# Side-chain preferences of an antibody Fv modelled against FliJ

A leucine exposed on a largely polar helical surface marked the site addressed on the bacterial flagellar protein FliJ. In the starting antibody Fv, hydrophobic side chains of CDR-H2 surrounded it, while CDR-H3 and the light chain met the amides and charges further along the helix.

Target sequence: MKRFQFKLQKLLDLREAKEKEIKNELMKVLSEQNRERNFQHELNEKIAEYEGKLSEMQKKGVFNPAEAMAILRFADVSRNAIVASEKRVQALEPEVQRIRERLVVASREKKVVEKLKERKLDEYNYELNREISKENDDMNQKIYHKKIM

Starting Fv: VH: EVQLLESGGGLVQPGGSLRLSCAASGFTFSSYDMSWVRQAPGKGLEWVSSIDKLGFLTYYADSVKGRFTISRDNSKNTLYLQMNSLRAEDTAVYYCARIDTSYGYIYAYMDVWGQGTTVTVSS VL: QAVLTQPASLSASPGASASLTCTLRSGISVSKKTIYWYQQKPGSPPQYLLRYLSDSDKQQGSGVPSRFSGSKDASANAGILLISGLQSEDEADYYCMIKSGNDYVFGGGTKLTVL

Predicted complex (target, then binder):
Amino acid sequence: MKRFQFKLQKLLDLREAKEKEIKNELMKVLSEQNRERNFQHELNEKIAEYEGKLSEMQKKGVFNPAEAMAILRFADVSRNAIVASEKRVQALEPEVQRIRERLVVASREKKVVEKLKERKLDEYNYELNREISKENDDMNQKIYHKKIM
Amino acid sequence: EVQLLESGGGLVQPGGSLRLSCAASGFTFSSYDMSWVRQAPGKGLEWVSSIDKLGFLTYYADSVKGRFTISRDNSKNTLYLQMNSLRAEDTAVYYCARIDTSYGYIYAYMDVWGQGTTVTVSS
Amino acid sequence: QAVLTQPASLSASPGASASLTCTLRSGISVSKKTIYWYQQKPGSPPQYLLRYLSDSDKQQGSGVPSRFSGSKDASANAGILLISGLQSEDEADYYCMIKSGNDYVFGGGTKLTVL
Repeated sequence: MKRFQFKLQKLLDLREAKEKEIKNELMKVLSEQNRERNFQHELNEKIAEYEGKLSEMQKKGVFNPAEAMAILRFADVSRNAIVASEKRVQALEPEVQRIRERLVVASREKKVVEKLKERKLDEYNYELNREISKENDDMNQKIYHKKIM
Repeated sequence: EVQLLESGGGLVQPGGSLRLSCAASGFTFSSYDMSWVRQAPGKGLEWVSSIDKLGFLTYYADSVKGRFTISRDNSKNTLYLQMNSLRAEDTAVYYCARIDTSYGYIYAYMDVWGQGTTVTVSS
Repeated sequence: QAVLTQPASLSASPGASASLTCTLRSGISVSKKTIYWYQQKPGSPPQYLLRYLSDSDKQQGSGVPSRFSGSKDASANAGILLISGLQSEDEADYYCMIKSGNDYVFGGGTKLTVL
């Protein structure tokens, strides 16, 4: 009795590889957006640290005007950098959507062949079980018989 | 009414596997990052894993890396946690939690929690 | 050393104030970290309360009473959750959290008892 063999396995492998390639493209763009957002998060926290230093200077009465102005300028420049970073994140969104559309198509094309393989495996298992049952019946009856195709 | 409902918890022996599910309703599931947070009996909260809204970027606590796999099916509004090679220290209530990141990820926190599902790993 | 350290328990009287601390380990400055706070009542999941980075950058969770507030003690390297006008319903476990890269890190929790 032959093992299950799927005659379109090379096509399935090709479609799995195409889907994986597109998934990797999408992950690269999403990772770029994530790095920009981590930059925004860390820079916002750094602004808060420096503004905290300014607040401490005012409370203690030990005030250095040059240091205070440097902190205020850093905060201003850094807030503008956060805005610019968010613009870069949003500029990537159309590319994310284009890759997602390609992935939907590739996943659907792969799924068609996967479903065919599942159906062929179900047919194989059905025929295997029927053959086993027939062999048991023929053995019990001890009759000349023809092969069933 | 935003809801998260976990399922799939149970008793399992060390080295075993379980798959947790979290059914989401009342919000656009595909617009949110999601997470799993666990709580051992009598202990505090421990973040386990998170996943981005599209399901491609995954992150894990060191204690579960290589053993646990987070995933989601946005067509079914369902979050999953596949737990393999389970250990006694994985015994906990597992919470599904939604991550609020609507303001560009500068702030990220668990704003909606499920009721939890209990996983017990015991000989 | 744990990343976030909270006292295991705290007791206070109804109508009083409770000050719950969340101390960051050395090497992480509280002045630059947003501290997120969660409440968990017995038998229930946690609920988000509030976040605090600074007086100009803070947020109260939806439906959270104004008697809950956040602050920081820079000399102790700690975030603080202040609960004023304590009510019996405030008896709960309280957790702080920070975001570290892509990770979320919780404190061990404080059990607040209102006597």

All structures and binding changes came from a computational assessment of predicted interfaces, and none was measured. Binder residues carry the prefix H: (heavy) or L: (light), target residues carry none, and numbering is sequential along each chain. Each mutant was made from, and compared with, the best design so far, termed the template.

## 1. H:L54I + H:Y59R + L:S31K

H:L54 lay against L30, the exposed leucine, and R100. H:Y59 hydrogen-bonded to N34, and L:S31 grazed A48 and E49. Together the substitutions were predicted to be neutral, and the template was kept. The Fv adopted a different pose, with H:I54 on Y50 and A70, H:R59 in a salt bridge with E49, and L:K31 without a steady partner. The result therefore said little about tolerance at the original site.

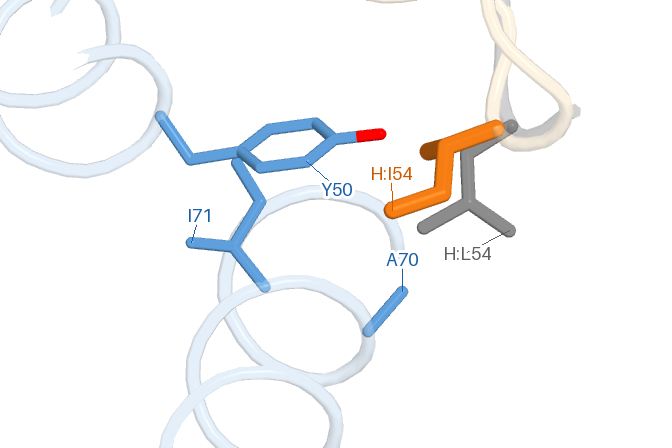
H:L54I with target Y50, A70 and I71 in blue, the old side chain gray and the new orange, the template superposed on the new pose. Throughout, dashed lines are the polar contacts of just the one model drawn; the description keeps to bonds found in a majority of the models.

## 2. H:Y105E + L:N102T

H:Y105 rested on R37, and L:N102 hydrogen-bonded to N34 and N38. Predicted affinity decreased sharply, and the mutant could not be placed reliably. Although glutamate could in principle pair with R37, it offers no ring for the arginine to lie against, and threonine may have been too short to reach the asparagines.

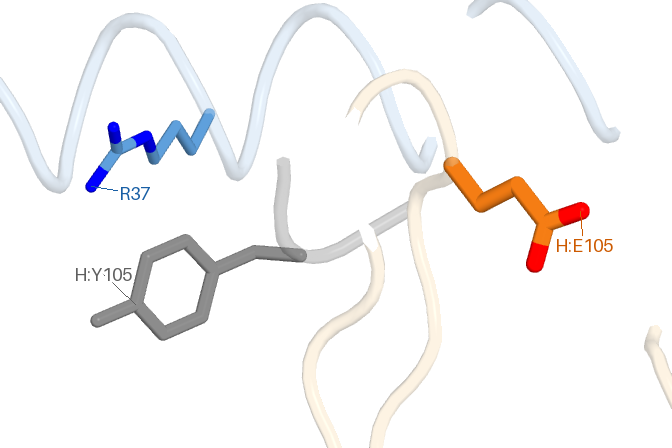
H:Y105E beside R37, superposed on the template's pose.

## 3. H:K53Q + H:L54Y + L:K32G

H:K53 had no lasting contact, whereas H:L54 touched L30 and R100, and L:K32 lay along E45 and E49. The combination was predicted to be strongly deleterious. No dependable pose emerged, so contacts could not explain the loss or assign it to one substitution.

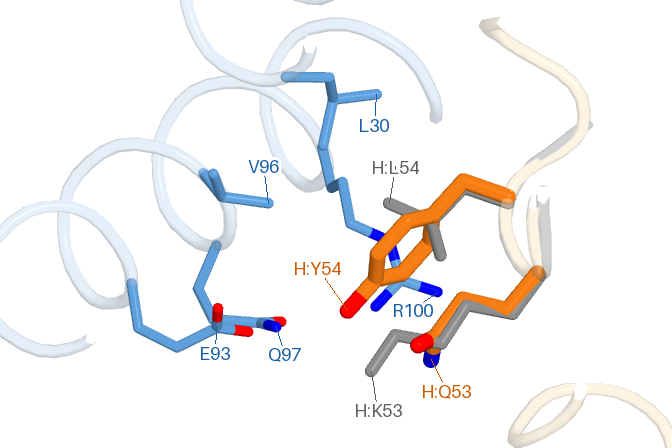
H:L54Y + H:K53Q in the template's pose, with L30, E93, V96, Q97 and R100.

## 4. H:I106Y

H:I106, in CDR-H3, sat against Q40 and N44. Tyrosine here was predicted to destabilize the complex severely. The binding mode became uncertain, plausibly because the large ring did not fit where the loop met the helix.

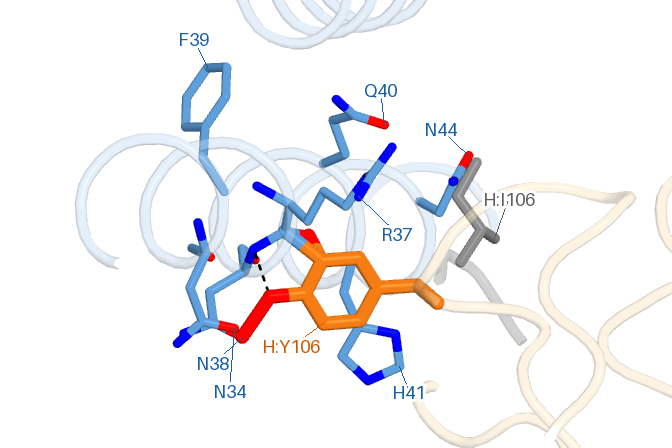
H:I106Y among target residues including R37, Q40, H41 and N44.

## 5. H:L54E + H:L57H

Both leucines touched L30, with H:L54 also reaching R100 and H:L57 reaching S31 and N34. The mutant was a far poorer predicted binder, with no convincing orientation. Polar replacements probably stripped L30 of its hydrophobic cover, outweighing any attraction between glutamate and R100.

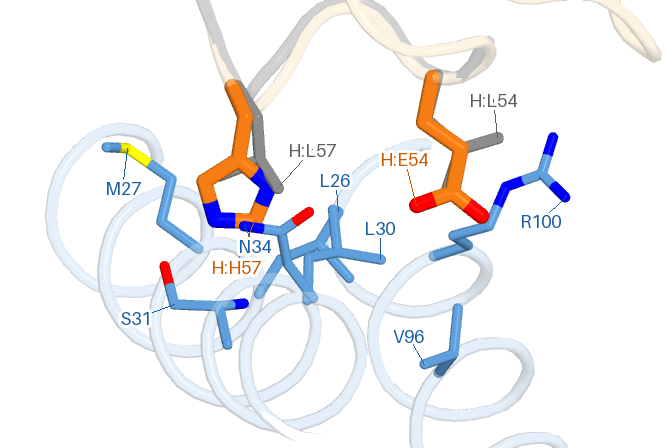
H:L54E + H:L57H overlaid on the template's pose, near L30, S31, N34 and R100.

## 6. H:I106Q

Glutamine replaced the isoleucine that contacted Q40 and N44. The modelled interface deteriorated greatly, and no trustworthy pose remained. Together with the tyrosine result, this suggested a need for a compact aliphatic side chain, which can pack against the carbon atoms even of polar neighbours.

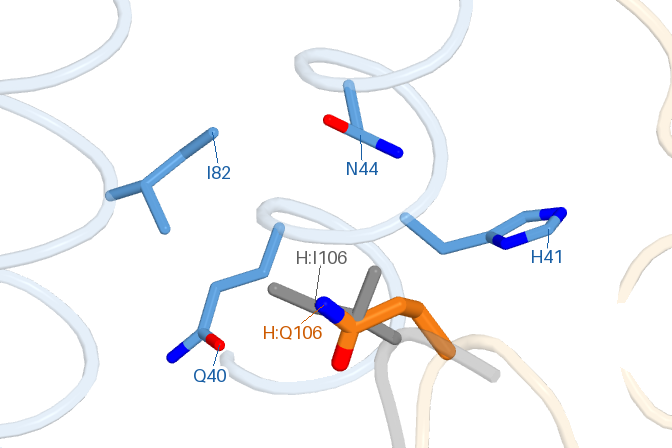
H:I106Q with Q40, H41, N44 and I82.

## 7. H:L57T + L:S31N

H:L57 covered target L30, S31 and N34, while L:S31 only brushed A48 and E49. A large decrease in predicted affinity followed, leaving the pose unresolved. Shortening the well-packed leucine to a polar threonine seemed the likelier cause, although it was not tested alone.

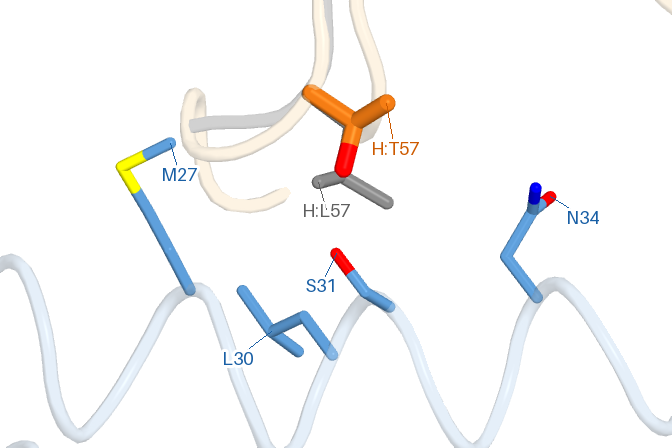
H:L57T placed in the template's pose, with M27, L30, S31 and N34.

## 8. H:Y59H + H:G104Y + L:T34H

H:Y59 hydrogen-bonded to N34, H:G104 lightly touched R37 and Q40, and L:T34 made a backbone hydrogen bond with E45. Predicted affinity was essentially unchanged, so the template stood. The Fv had moved, however: H:H59 bonded to E49, H:Y104 lay on F39, L43, V77 and A81, and L:H34 had no persistent contact. Covering this other hydrophobic patch may have compensated for leaving the original arrangement.

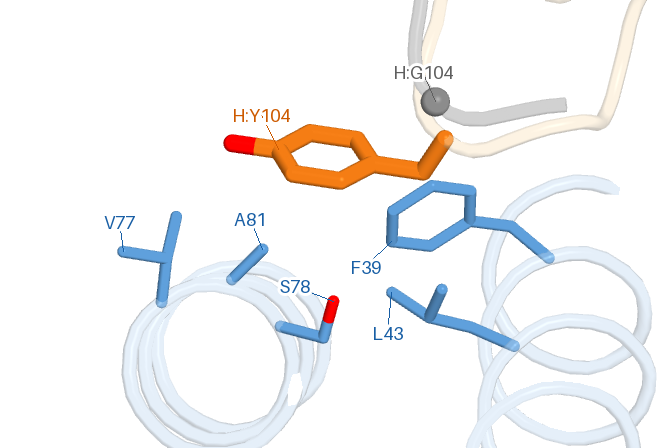
H:G104Y with F39, L43, V77 and A81, the template superposed on the new pose.

## 9. H:L57I + H:G104Y + L:K33G

H:L57 contacted L30, S31 and N34, H:G104 skimmed R37 and Q40, and L:K33 formed a salt bridge with E45. These substitutions were predicted to destabilize the complex markedly. No reliable structure resulted. Loss of the salt bridge was a plausible cause, but altered branching at H:57 or bulk at H:104 could also have contributed.

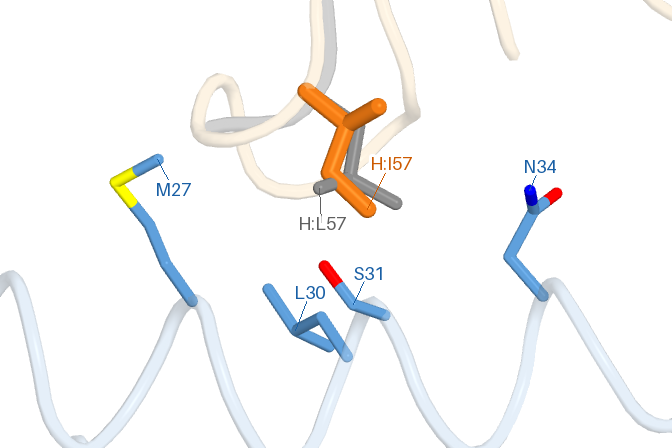
H:L57I overlaid on the template's pose, with M27, L30, S31 and N34.

## 10. H:L54Y + L:L53V

H:L54 lay on L30 and R100, and L:L53, in CDR-L2, on A48. The modelled interface improved, and this mutant became the template. H:Y54 kept the leucine's contacts, added V96 and hydrogen-bonded to E93 and Q97. L:V53 scarcely reached A48, and hydrogen bonds from L:T34 to E45, L:D57 to N44 and L:N102 to N38 disappeared. The pair was not separated, but a ring spanning nonpolar surface with its hydroxyl among polar residues may have outweighed the light-chain losses.

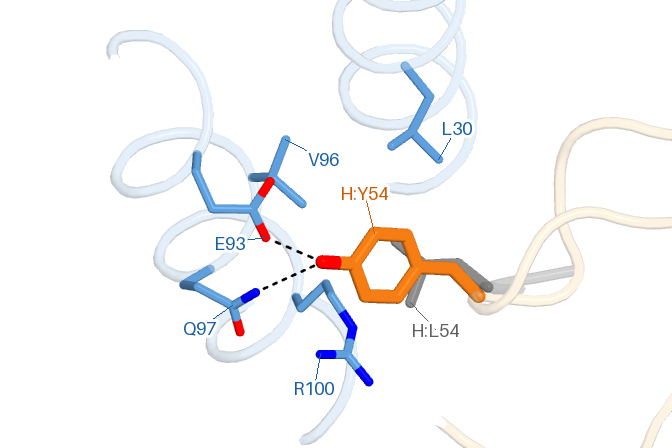
H:L54Y with L30, E93, V96, Q97 and R100.

## 11. H:F56L

H:F56 rested on K23, L26, L30 and L103. Leucine was predicted to be neutral and was not retained. It contacted L26, M27 and L30, while H:I106 lost touch with Q40. This hydrophobic patch apparently did not require an aromatic ring.

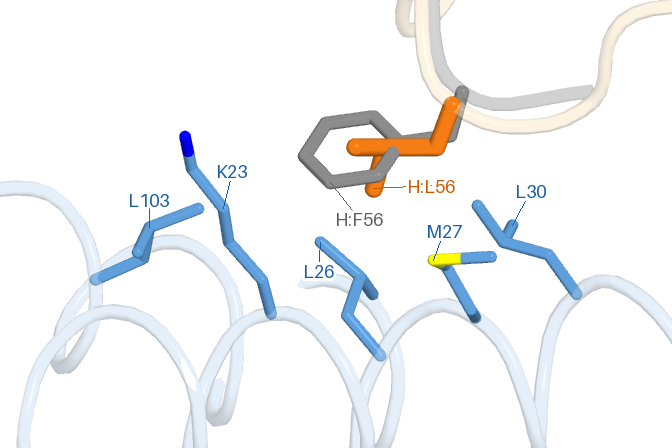
H:F56L with K23, L26, M27, L30 and L103.

## 12. H:F56I

The same phenylalanine, on K23, L26, L30 and L103, was changed to isoleucine. This gave a better predicted binder, which was carried forward. Like leucine, H:I56 met L26, M27 and L30, and H:I106 again lost Q40, so the contacts did not explain the difference. The β-branched shape may simply have fitted the helix more closely.

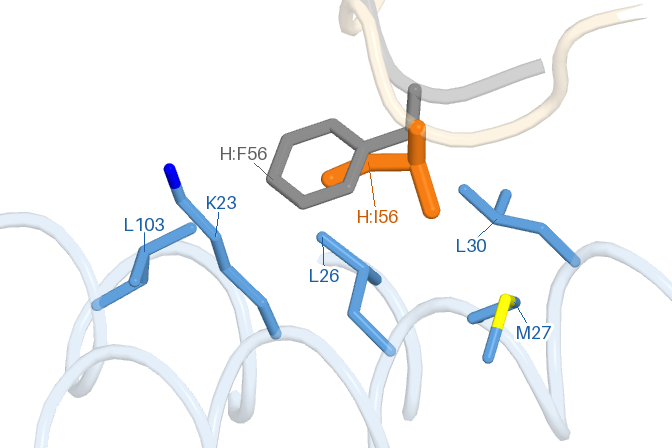
H:F56I with K23, L26, M27, L30 and L103.

## 13. H:L57Q + H:Y59M + H:Y105R

H:L57 lay over L30, S31 and N34, H:Y59 bonded to N34, and H:Y105 leaned on R37. Their joint replacement was predicted to be highly deleterious, and the Fv found no well-defined position. Each substitution had a possible cost: polarity beside L30, loss of the hydroxyl at N34, or a positive charge facing R37.

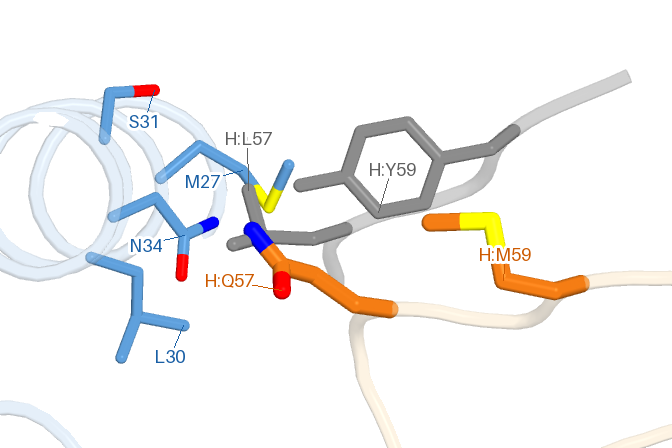
H:L57Q + H:Y59M with M27, L30, S31 and N34.

## 14. H:Y54D + L:K99Y + L:N102Y

H:Y54 covered L30, V96 and R100 and bonded to E93. In CDR-L3, L:K99 made glancing contact with N38, H41 and E45, and L:N102 bonded to N34. Predicted affinity decreased steeply, and no credible pose was obtained. Aspartate presumably could not replace the ring's packing, and the new tyrosines may have crowded the helix.

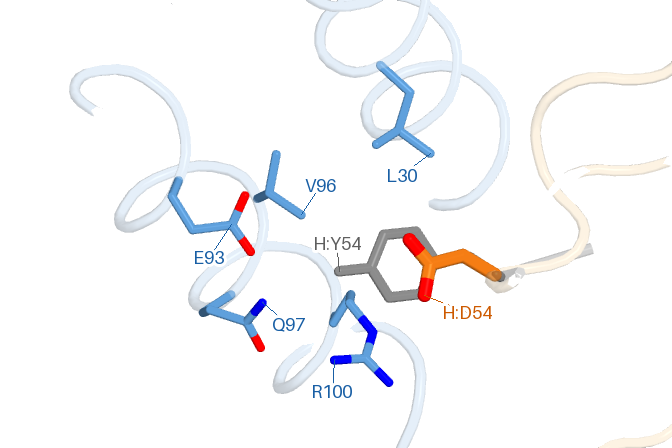
H:Y54D superposed on the template's pose, with L30, E93, V96, Q97 and R100.

## 15. H:I106L + L:S29K + L:K32G

H:I106 touched N44, L:S29 had no regular partner, and L:K32 lay along E45 and E49. The substitutions were predicted to stabilize the complex and were adopted. H:L106 reached both Q40 and N44, consistent with an aliphatic preference. L:G32 made only marginal contact, but L:S31 settled onto E49 and L:N102 regained its bond to N38. L:K29 approached the like-charged K53, an unlikely source of benefit. Repacking probably accounted for the gain, though no single substitution could be credited.

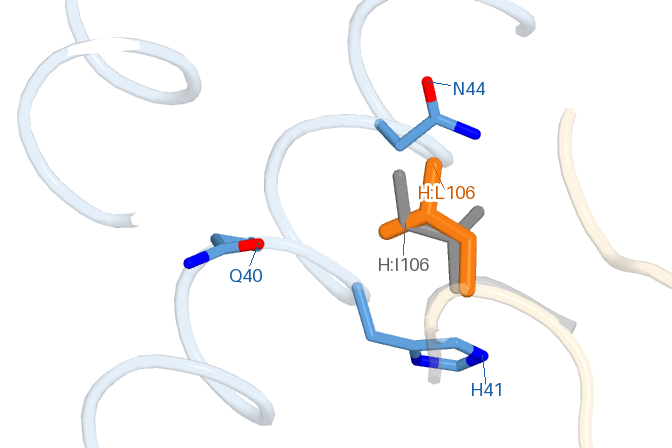
H:I106L with Q40, H41 and N44.

## The resulting design and the preferences of the site

Mutant 15 was the best design overall: VH: EVQLLESGGGLVQPGGSLRLSCAASGFTFSSYDMSWVRQAPGKGLEWVSSIDKYGILTYYADSVKGRFTISRDNSKNTLYLQMNSLRAEDTAVYYCARIDTSYGYLYAYMDVWGQGTTVTVSS VL: QAVLTQPASLSASPGASASLTCTLRSGIKVSGKTIYWYQQKPGSPPQYLLRYVSDSDKQQGSGVPSRFSGSKDASANAGILLISGLQSEDEADYYCMIKSGNDYVFGGGTKLTVL

It carried H:L54Y + H:F56I + H:I106L + L:S29K + L:K32G + L:L53V and was a far better predicted binder than the starting Fv, with a confidently modelled interface. H:L54Y and L:K32G had also appeared in mutant 3, whose decline may therefore have reflected H:K53Q or the different sequence context.

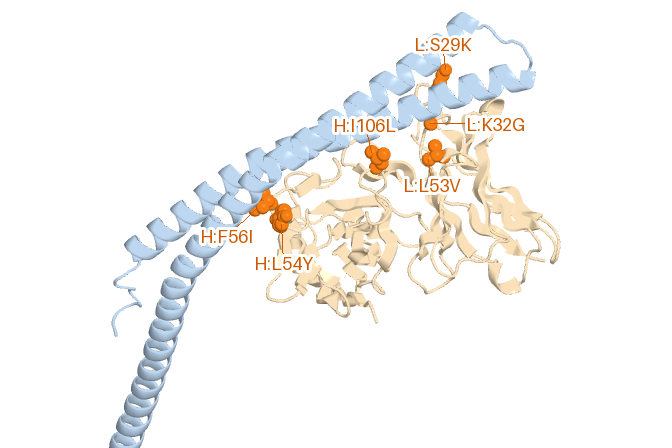
The final complex, with FliJ pale blue, the Fv pale orange and side chains differing from the start as orange spheres.

The predictions favored hydrophobic cover around L30: tyrosine at H:54, isoleucine at H:56 and leucine at H:57. The packing of H:Y54 persisted in the final model, whereas its hydrogen bonds did not. Further along the helix, they favored tyrosine at H:105 against R37, Q40 and E86, and a medium-sized aliphatic residue at H:106 against Q40 and N44. Polar anchoring came from H:Y59 at N34, L:N102 at N34 and N38, and the salt bridge between L:K33 and E45.

The substitutions most clearly disfavored were tyrosine and glutamine at H:106, each tested alone. On the weaker evidence of combined mutants, the predictions also argued against acidic residues at H:54, polar residues at H:57, either charge at H:105, and replacement of L:K33 or L:N102.